Substitutions in a minibinder for a heavy-metal-associated domain

The target is a heavy-metal-associated domain-containing protein from Methylobacillus.

Target sequence: MMQTAHFKVTGMSCGACANTVKGVLLALDGVKNAEVALDSAETTVDYDEFHVSPTDMISAVTHVGFGICSAATIDMAD

Starting binder sequence: MSDRGRSAEFERFVEEQAQRFGRRLLRLSRRKGVDAREHVRRFIAAAEEAERGEDAAEAMASLRERSDRILREAS

Here is the predicted structure of the unmutated complex.
């Protein structure tokens, strides 16, 4: 099943940084698409949950030197 | 075959090189346990230098060469 994860990625100072992060995410088996917005630091990843997890994405981005955390969508359940 | 100017073609080239670099470096570093952080910093510095270059063709060639060198050192 394809899922979508949202992250905030920090430490991106230029377009090359954002595109490096995109390349890292796309290298993960199961990632189908990744969009990285430099100006808002927002990242959206479409993935197959049976092959990759948000934890794997966080680990990969951290491994290459960028900060990353889950960008929880505001859910009015609170 | 556009000769429209440095900014559009150059930006696309840098985007493609950065995505290629991130993809290849991650795969290499997961197999070999290489410290990817330093290699990423070197690539980002090279990309910033290329953006400051006056000759777009020379800047693109230099970035590609430096990217490939960094990846060879990681392999």
């Amino acid at each position: 099943m394809m899922q979508t994860a949202h992250f905030k990625v920090t430490g991106m100072s230029c377009g090359a940084c954002a595109n490096t992060v995109k390349g890292v995410l796309l290298a993960l088996d199961g990632v189908k698409n990744a969009e990285v917005a430099l100006d808002s630091a927002e990242t959206t990843v479409d993935y197959d949950e049976f092959h990759v997890s948000p934890t794997d994405m966080i680990s990969a981005v951290t491994h290459v030197g960028f900060g990353i955390c889950s960008a929880a969508t505001i859910d009015m359940a609170d | 075959m556009s000769d429209r100017g440095r900014s559009a073609e150059f930006e696309r080239f840098v985007e493609e090189q950065a995505q290629r670099f991130g993809r290849r470096l991650l795969r290499l570093s997961r197999r070999k346990g290489v410290d990817a952080r330093e290699h990423v910093r070197r690539f980002i510095a090279a990309a910033e230098e290329a953006e400051r270059g006056e000759d777009a063709a020379e800047a693109m060639a230099s970035l590609r060469e430096r990217s490939d060198r960094i990846l060879r050192e990681a392999s």

Every structure and binding outcome here is computed, not measured.

Problem: True or false: the binder substitutions S29K+R37L+I44F+E48R strengthen predicted binding over the starting design, our first reference.

Solution: False; predicted binding gets far weaker. In the reference, S29 hydrogen-bonds to target H63, R37 rests on target G65, I44 covers target A16 and C17, and E48 grazes target S13 and C14. The mutant cannot be placed reliably, so its contacts cannot identify a culprit.

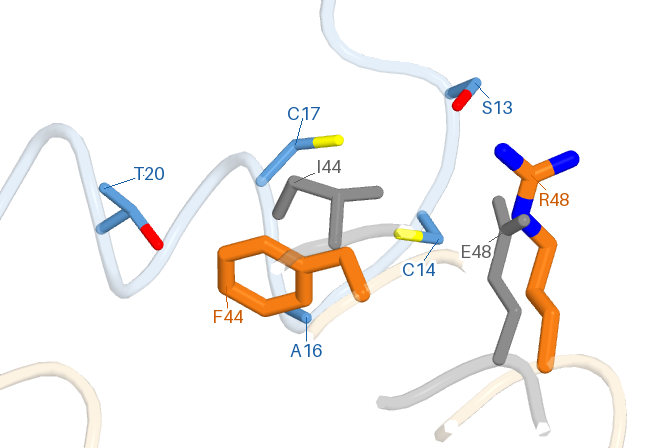
I44F+E48R overlaid on the reference pose near target S13, C14, A16 and C17, with old side chains gray, new ones orange and target residues blue. Only one of the repeated predictions is pictured each time, with dashes for its possible hydrogen bonds; the discussion ignores those that don't recur across predictions.

Problem: Is the R23F+S29Y+R30L+F43N mutant predicted to bind more strongly than the reference?

Solution: No, far more weakly, and its position on the target is uncertain. Before the change, R23 leans on target A27 and S29 bonds to target H63, while R30 and F43 only brush target L28 and T20, respectively. Tyrosine may be too bulky for the serine's place, but its effect is not isolated.

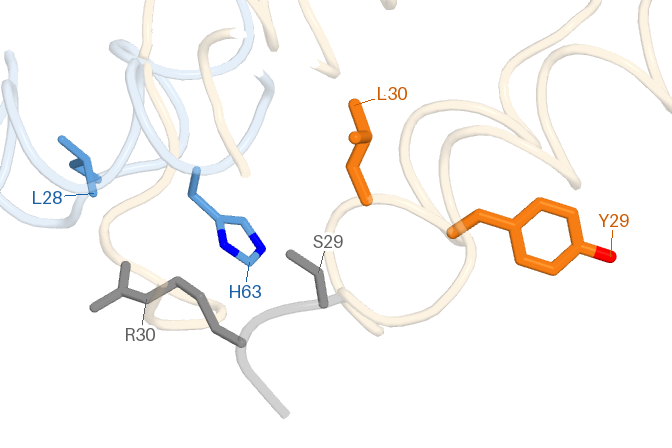
S29Y+R30L overlaid on the reference pose beside target L28 and H63.

Problem: Does Q19N+R37N+V40Y+F43I reduce predicted binding?

Solution: Yes, greatly, and no dependable complex emerges. The substitutions shorten Q19, which hydrogen-bonds to target N19, and put a rigid ring where V40 meets target V64 and F66. Either could spoil the fit, as could the changes at binder positions 37 and 43.

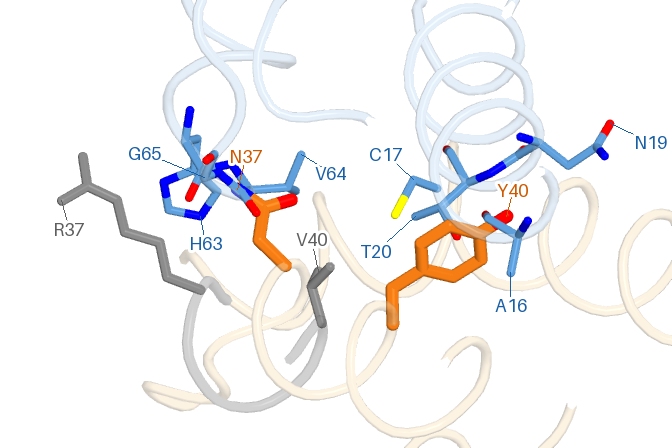
R37N+V40Y overlaid on the reference pose near target T20, H63, V64 and G65.

Problem: Suppose someone swaps in E15D+Q19R+R37E+F43H. Is that an upgrade for modelled binding?

Solution: No, a large downgrade, with no trustworthy placement. Binder E15 and Q19 both touch target N19 in the reference, so that residue has two neighbors altered at once. The mutant also reverses a charge beside target G65 and puts a more polar ring near target T20. These effects cannot be separated.

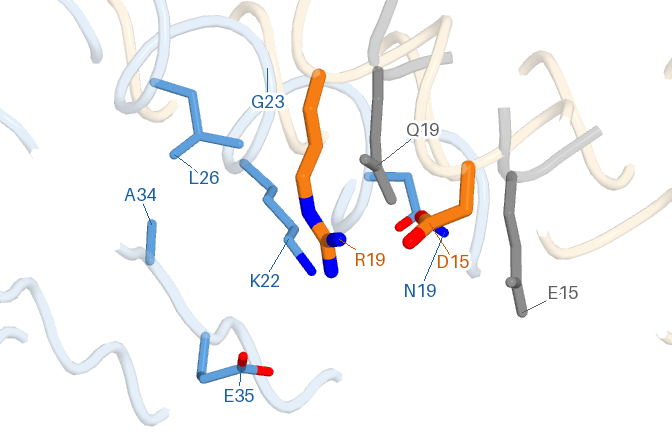
E15D+Q19R overlaid on the reference pose near target N19, K22 and G23.

Problem: Does E15F+S29G+V34S+I44A make the modelled association less stable?

Solution: Yes, it becomes less stable. F15 meets target K22 and L26 instead of N19. G29 cannot make the serine's hydrogen bond to target H63, and S34 loses the valine's faint touch there. A44 hardly reaches target A16 and C17. Trimming side chains at both ends of the interface plausibly costs more than the phenylalanine adds.

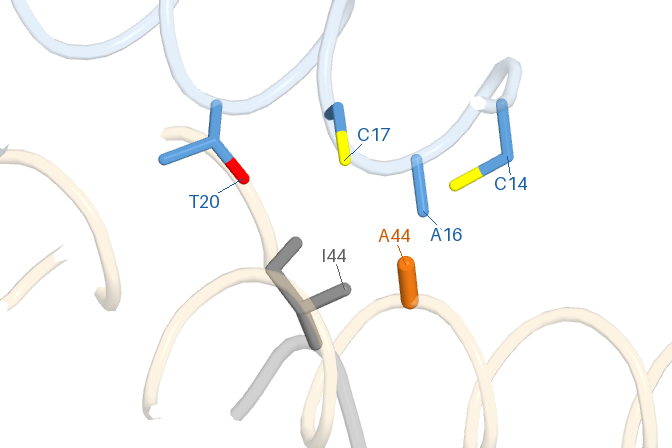
I44A beside target C14, A16, C17 and T20.

Problem: Is V40M better than, worse than or the same as the reference for predicted binding?

Solution: Better. M40 keeps the valine's contacts with target V64 and F66 and also reaches target T20, against which binder F43 now settles. The longer, flexible, nonpolar side chain probably fills space that valine leaves open. This mutant becomes the reference.

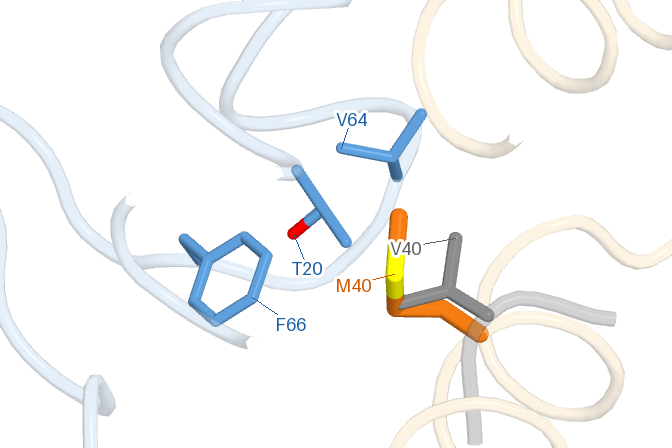
V40M beside target T20, V64 and F66.

Problem: True or false: A18G+R37L strengthens computed binding.

Solution: False; it gets weaker. The methyl group of A18 sits against target A16, N19 and T20, whereas glycine only skims the last two. Binder Q19 also loses its hydrogen bond to target N19, and F43 its packing against target T20. L37 still touches target G65. Glycine may leave a gap or loosen the helix, though the leucine could share the blame.

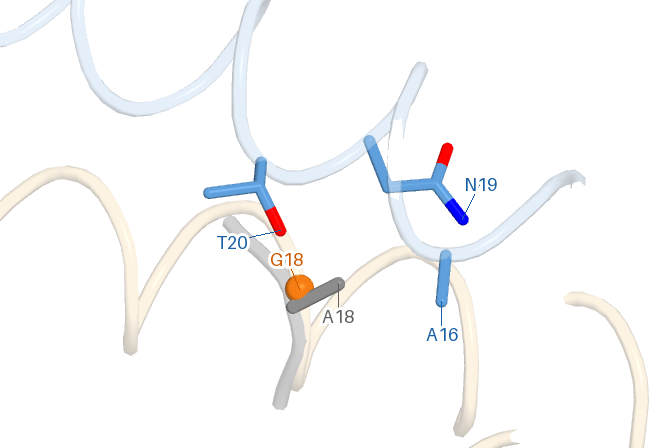
A18G beside target A16, N19 and T20.

Problem: Is the A18S+Q19V mutant expected to be a stronger binder than the reference?

Solution: Yes, stronger. S18 stays against target A16 and N19 but leaves T20. V19 gives up the hydrogen bond to target N19, keeps touching target N19 and K22, and adds G23. Binder L26 also gains target L28. Compact side chains may suit this stretch of target helix, although neither substitution is tested alone. Both enter the reference.

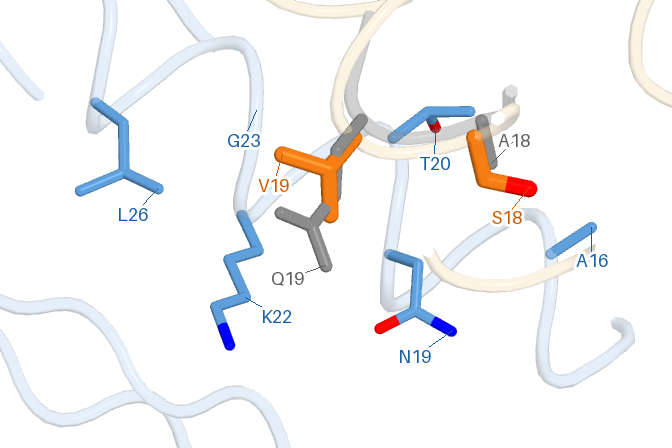
A18S+Q19V beside target A16, N19, K22 and G23.

Problem: Does A36G+H39L+E51A+S75A reduce modelled binding?

Solution: Yes, sharply. A36 nestles against target H63 and V64, while G36 scarcely reaches V64. Binder S29 trades its packing and hydrogen bond with target H63 for a backbone hydrogen bond, and F43 leaves target T20. New contacts from R23 to target L26 and from L25 to target V64 do not compensate. The other substituted positions make no lasting target contact, so glycine is the likeliest cause, though indirect effects remain possible.

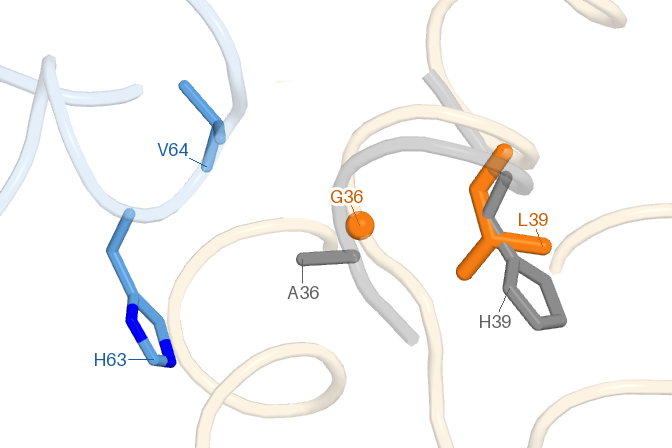
A36G+H39L with target H63 and V64.

Problem: Suppose the binder receives M1G+D3S+L26Y+G33P. Is that an upgrade for predicted binding?

Solution: Yes, an upgrade. Y26 keeps the leucine's contacts with target V24, A27, L28 and A60 and extends to H63. A large ring with a hydroxyl plausibly suits a nonpolar patch bordered by histidine. The other substitutions lie in loops without persistent target contacts, but may contribute indirectly. All four join the reference.

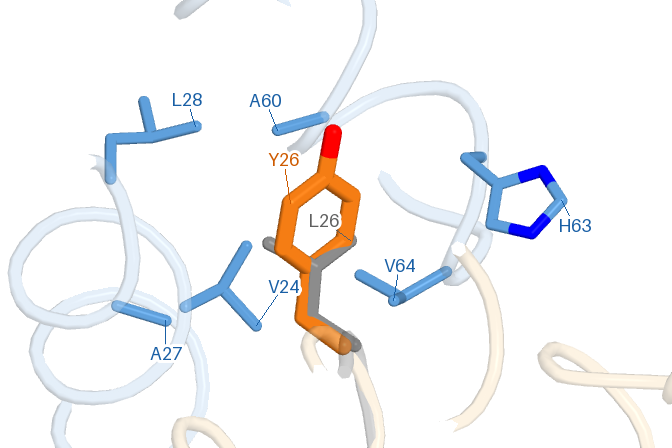
L26Y beside target V24, A27, L28, A60 and H63.

Problem: Does I44R make the computed association less stable?

Solution: Yes, less stable. Isoleucine covers target A16 and C17, whereas arginine retains only C17. A long, charged side chain seems a poor match for these small, largely nonpolar residues.

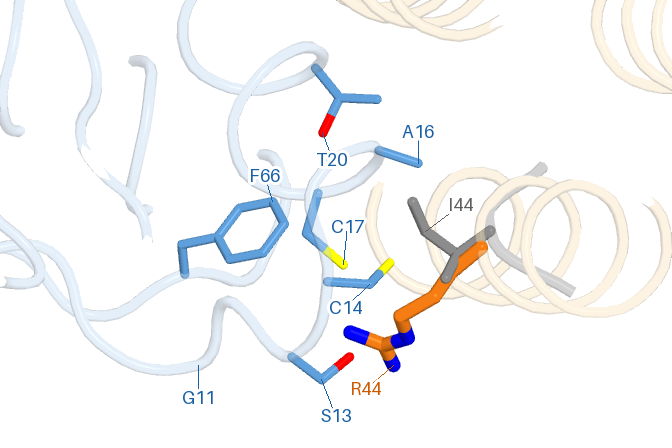
I44R near target C14, A16, C17 and T20.

Problem: Is predicted binding better, worse or the same with S18Q+R23M?

Solution: Worse. Q18 keeps the serine's contacts with target A16 and N19 and adds a hydrogen bond to N19. M23 keeps the arginine's contacts with target G23 and A27 and adds target L26. These gains do not explain the decline, a reminder that extra contacts need not improve a design.

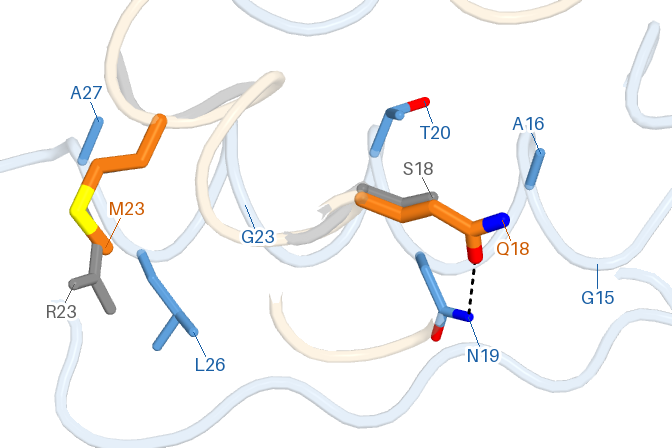
S18Q+R23M beside target A16, N19, G23, L26 and A27.

Problem: True or false: F43Y strengthens predicted binding.

Solution: False; it is essentially unchanged. Either ring rests against target T20, and the added hydroxyl appears to find no partner on the target. The reference keeps F43.

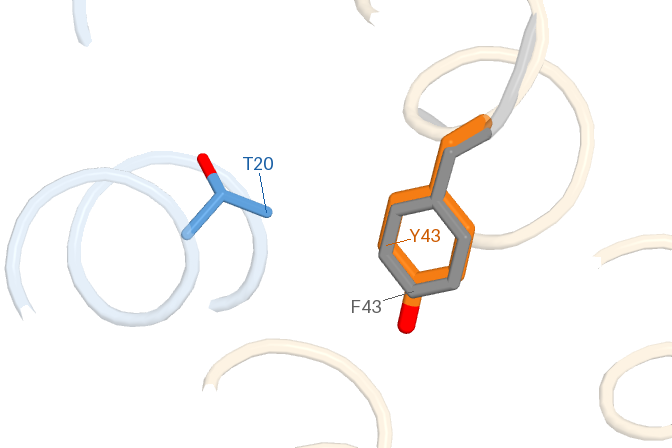
F43Y beside target T20.

Problem: Is the S18N mutant modelled as a stronger binder than the reference?

Solution: No, weaker. Asparagine touches target A16 and N19, as serine does, and also reaches T20, so no lost contact accounts for the result. Its larger amide may crowd the target helix or be costly to remove from water.

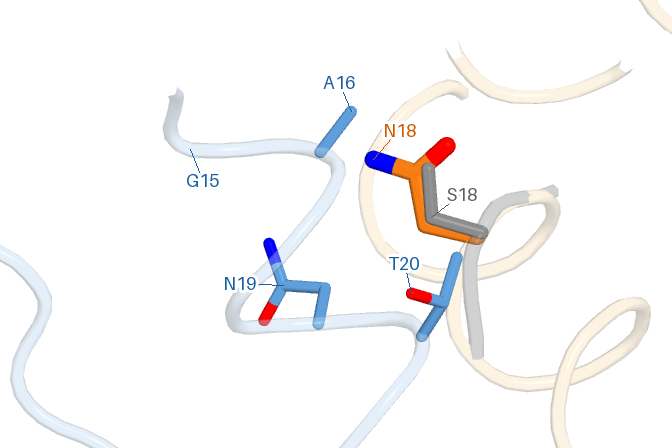
S18N beside target G15, A16, N19 and T20.

Problem: Does S18T+R23F+S29Y+A36S reduce expected binding?

Solution: Yes, by a wide margin, and the bound arrangement is unreliable. The mutant adds a branch facing target A16 and N19, a ring facing target G23 and A27, and a hydroxyl facing target V64. It also replaces the serine bonded to target H63. Crowding is plausible, but cannot be pinned on one substitution.

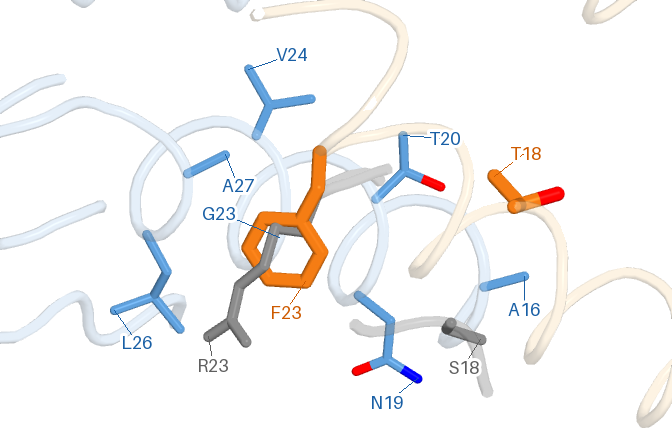
S18T+R23F near target A16, N19, G23 and A27.

Problem: Suppose S18Y+Y26R+R37T+E48S goes into the reference. Is that an upgrade for computed binding?

Solution: No, a steep downgrade, with no convincing placement. A charge replaces the ring covering target V24, A27, L28 and A60, and a bulky ring replaces the serine beside target A16 and N19. Both look unfavorable, although losing R37 beside target V64 and G65, or the peripheral E48, may also matter.

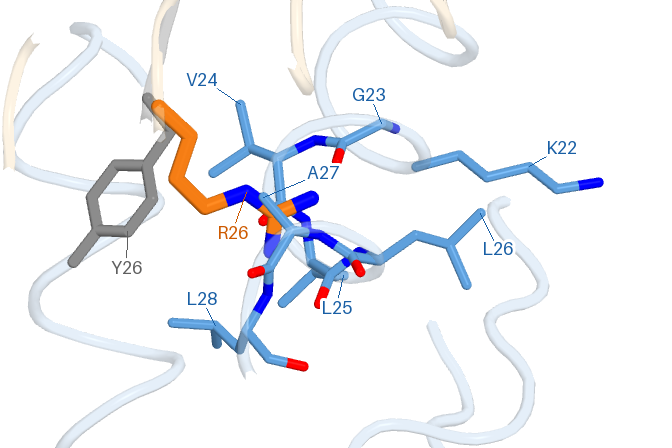
Y26R overlaid on the reference pose near target V24, A27 and L28.

Problem: Does Y26F+M40L+I44V+E48R make the predicted association less stable?

Solution: Yes, stability falls. F26 stays on the nonpolar patch but exchanges target H63 for V64. L40 keeps target T20 and F66 but loses V64, and V44 touches target C14 instead of A16 and C17. R48, like the glutamate, only grazes target S13 and C14. Several conservative changes apparently add up to a poorer fit, despite a new salt bridge between binder E15 and target K22.

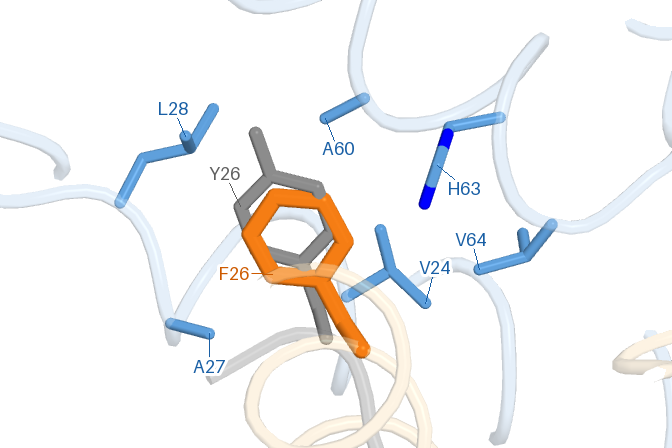
Y26F beside target V24, A27, L28, A60, H63 and V64.

Problem: For modelled binding, is Y26K better, worse or the same compared with the reference?

Solution: Worse. Lysine still reaches target V24, A27 and A60 but loses L28 and H63, and the hydrogen bond from binder S29 to target H63 disappears. A slender, charged chain probably cannot cover this mostly nonpolar surface as tyrosine does.

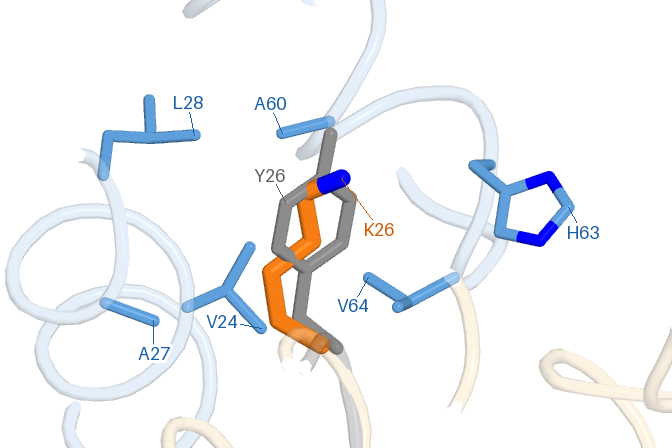
Y26K beside target V24, A27, L28, A60 and H63.

Problem: True or false: V19T+K32R+V34I+A36G strengthens predicted binding.

Solution: False; it weakens. V19 lies against target N19 and K22, and A36 against target V64, but their replacements make only glancing contacts. In the binder's loop, I34 just brushes target H63, and position 32 remains without a stable partner. Looser packing at binder positions 19 and 36 is the likely cause, though neither is isolated.

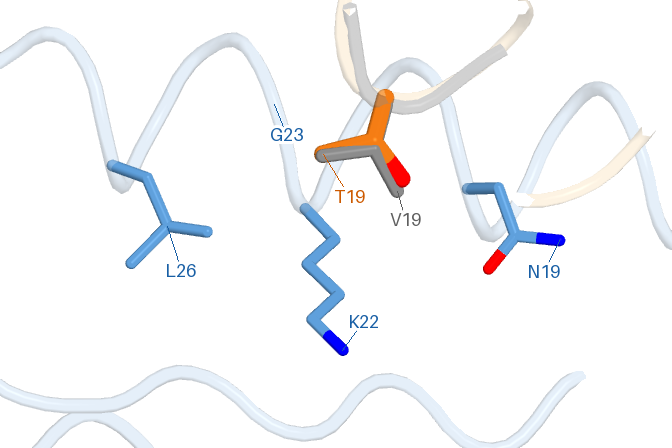
V19T beside target N19, K22, G23 and L26.

The best design overall carries M1G+D3S+A18S+Q19V+L26Y+G33P+V40M. It is predicted to bind far better than the starting design, and its interface is modelled with confidence.

Final binder sequence: GSSRGRSAEFERFVEEQSVRFGRRLYRLSRRKPVDAREHMRRFIAAAEEAERGEDAAEAMASLRERSDRILREAS

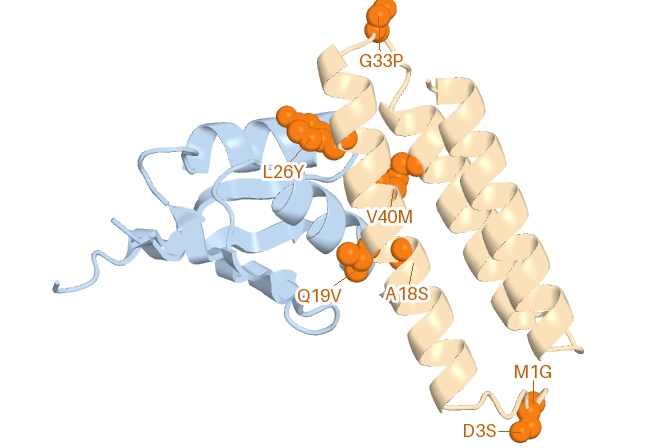
The final complex, with the target pale blue, the binder pale orange and side chains that differ from the start shown as orange spheres.

The predictions favor close, largely nonpolar packing from two binder helices. On the first, they favor tyrosine at 26, spanning target V24, A27, L28, A60 and H63, with S29 hydrogen-bonded to that histidine. They also favor a small residue at 18 and a compact valine at 19, facing target A16, N19 and K22. The gains at 18, 19 and 26 come from combined substitutions, so individual credit is uncertain. Binder E15 and R23 add packing, and R27 hydrogen-bonds to the backbone of target A27.

On the second helix, methionine at 40, against target T20, V64 and F66, is the only gain traced to a single substitution. Around it, the predictions favor keeping A36 on target V64, R37 on target V64 and G65, phenylalanine or tyrosine at 43 on target T20, and I44 on target A16 and C17.

Single substitutions argue against lysine at binder position 26, arginine at 44 and asparagine at 18. Combined ones suggest, less firmly, avoiding glycine at 18, 29 or 36 and bulky residues at 18 or 29. On this target, predicted binding seems to depend more on well-fitting side chains than on an extra hydrogen bond or salt bridge.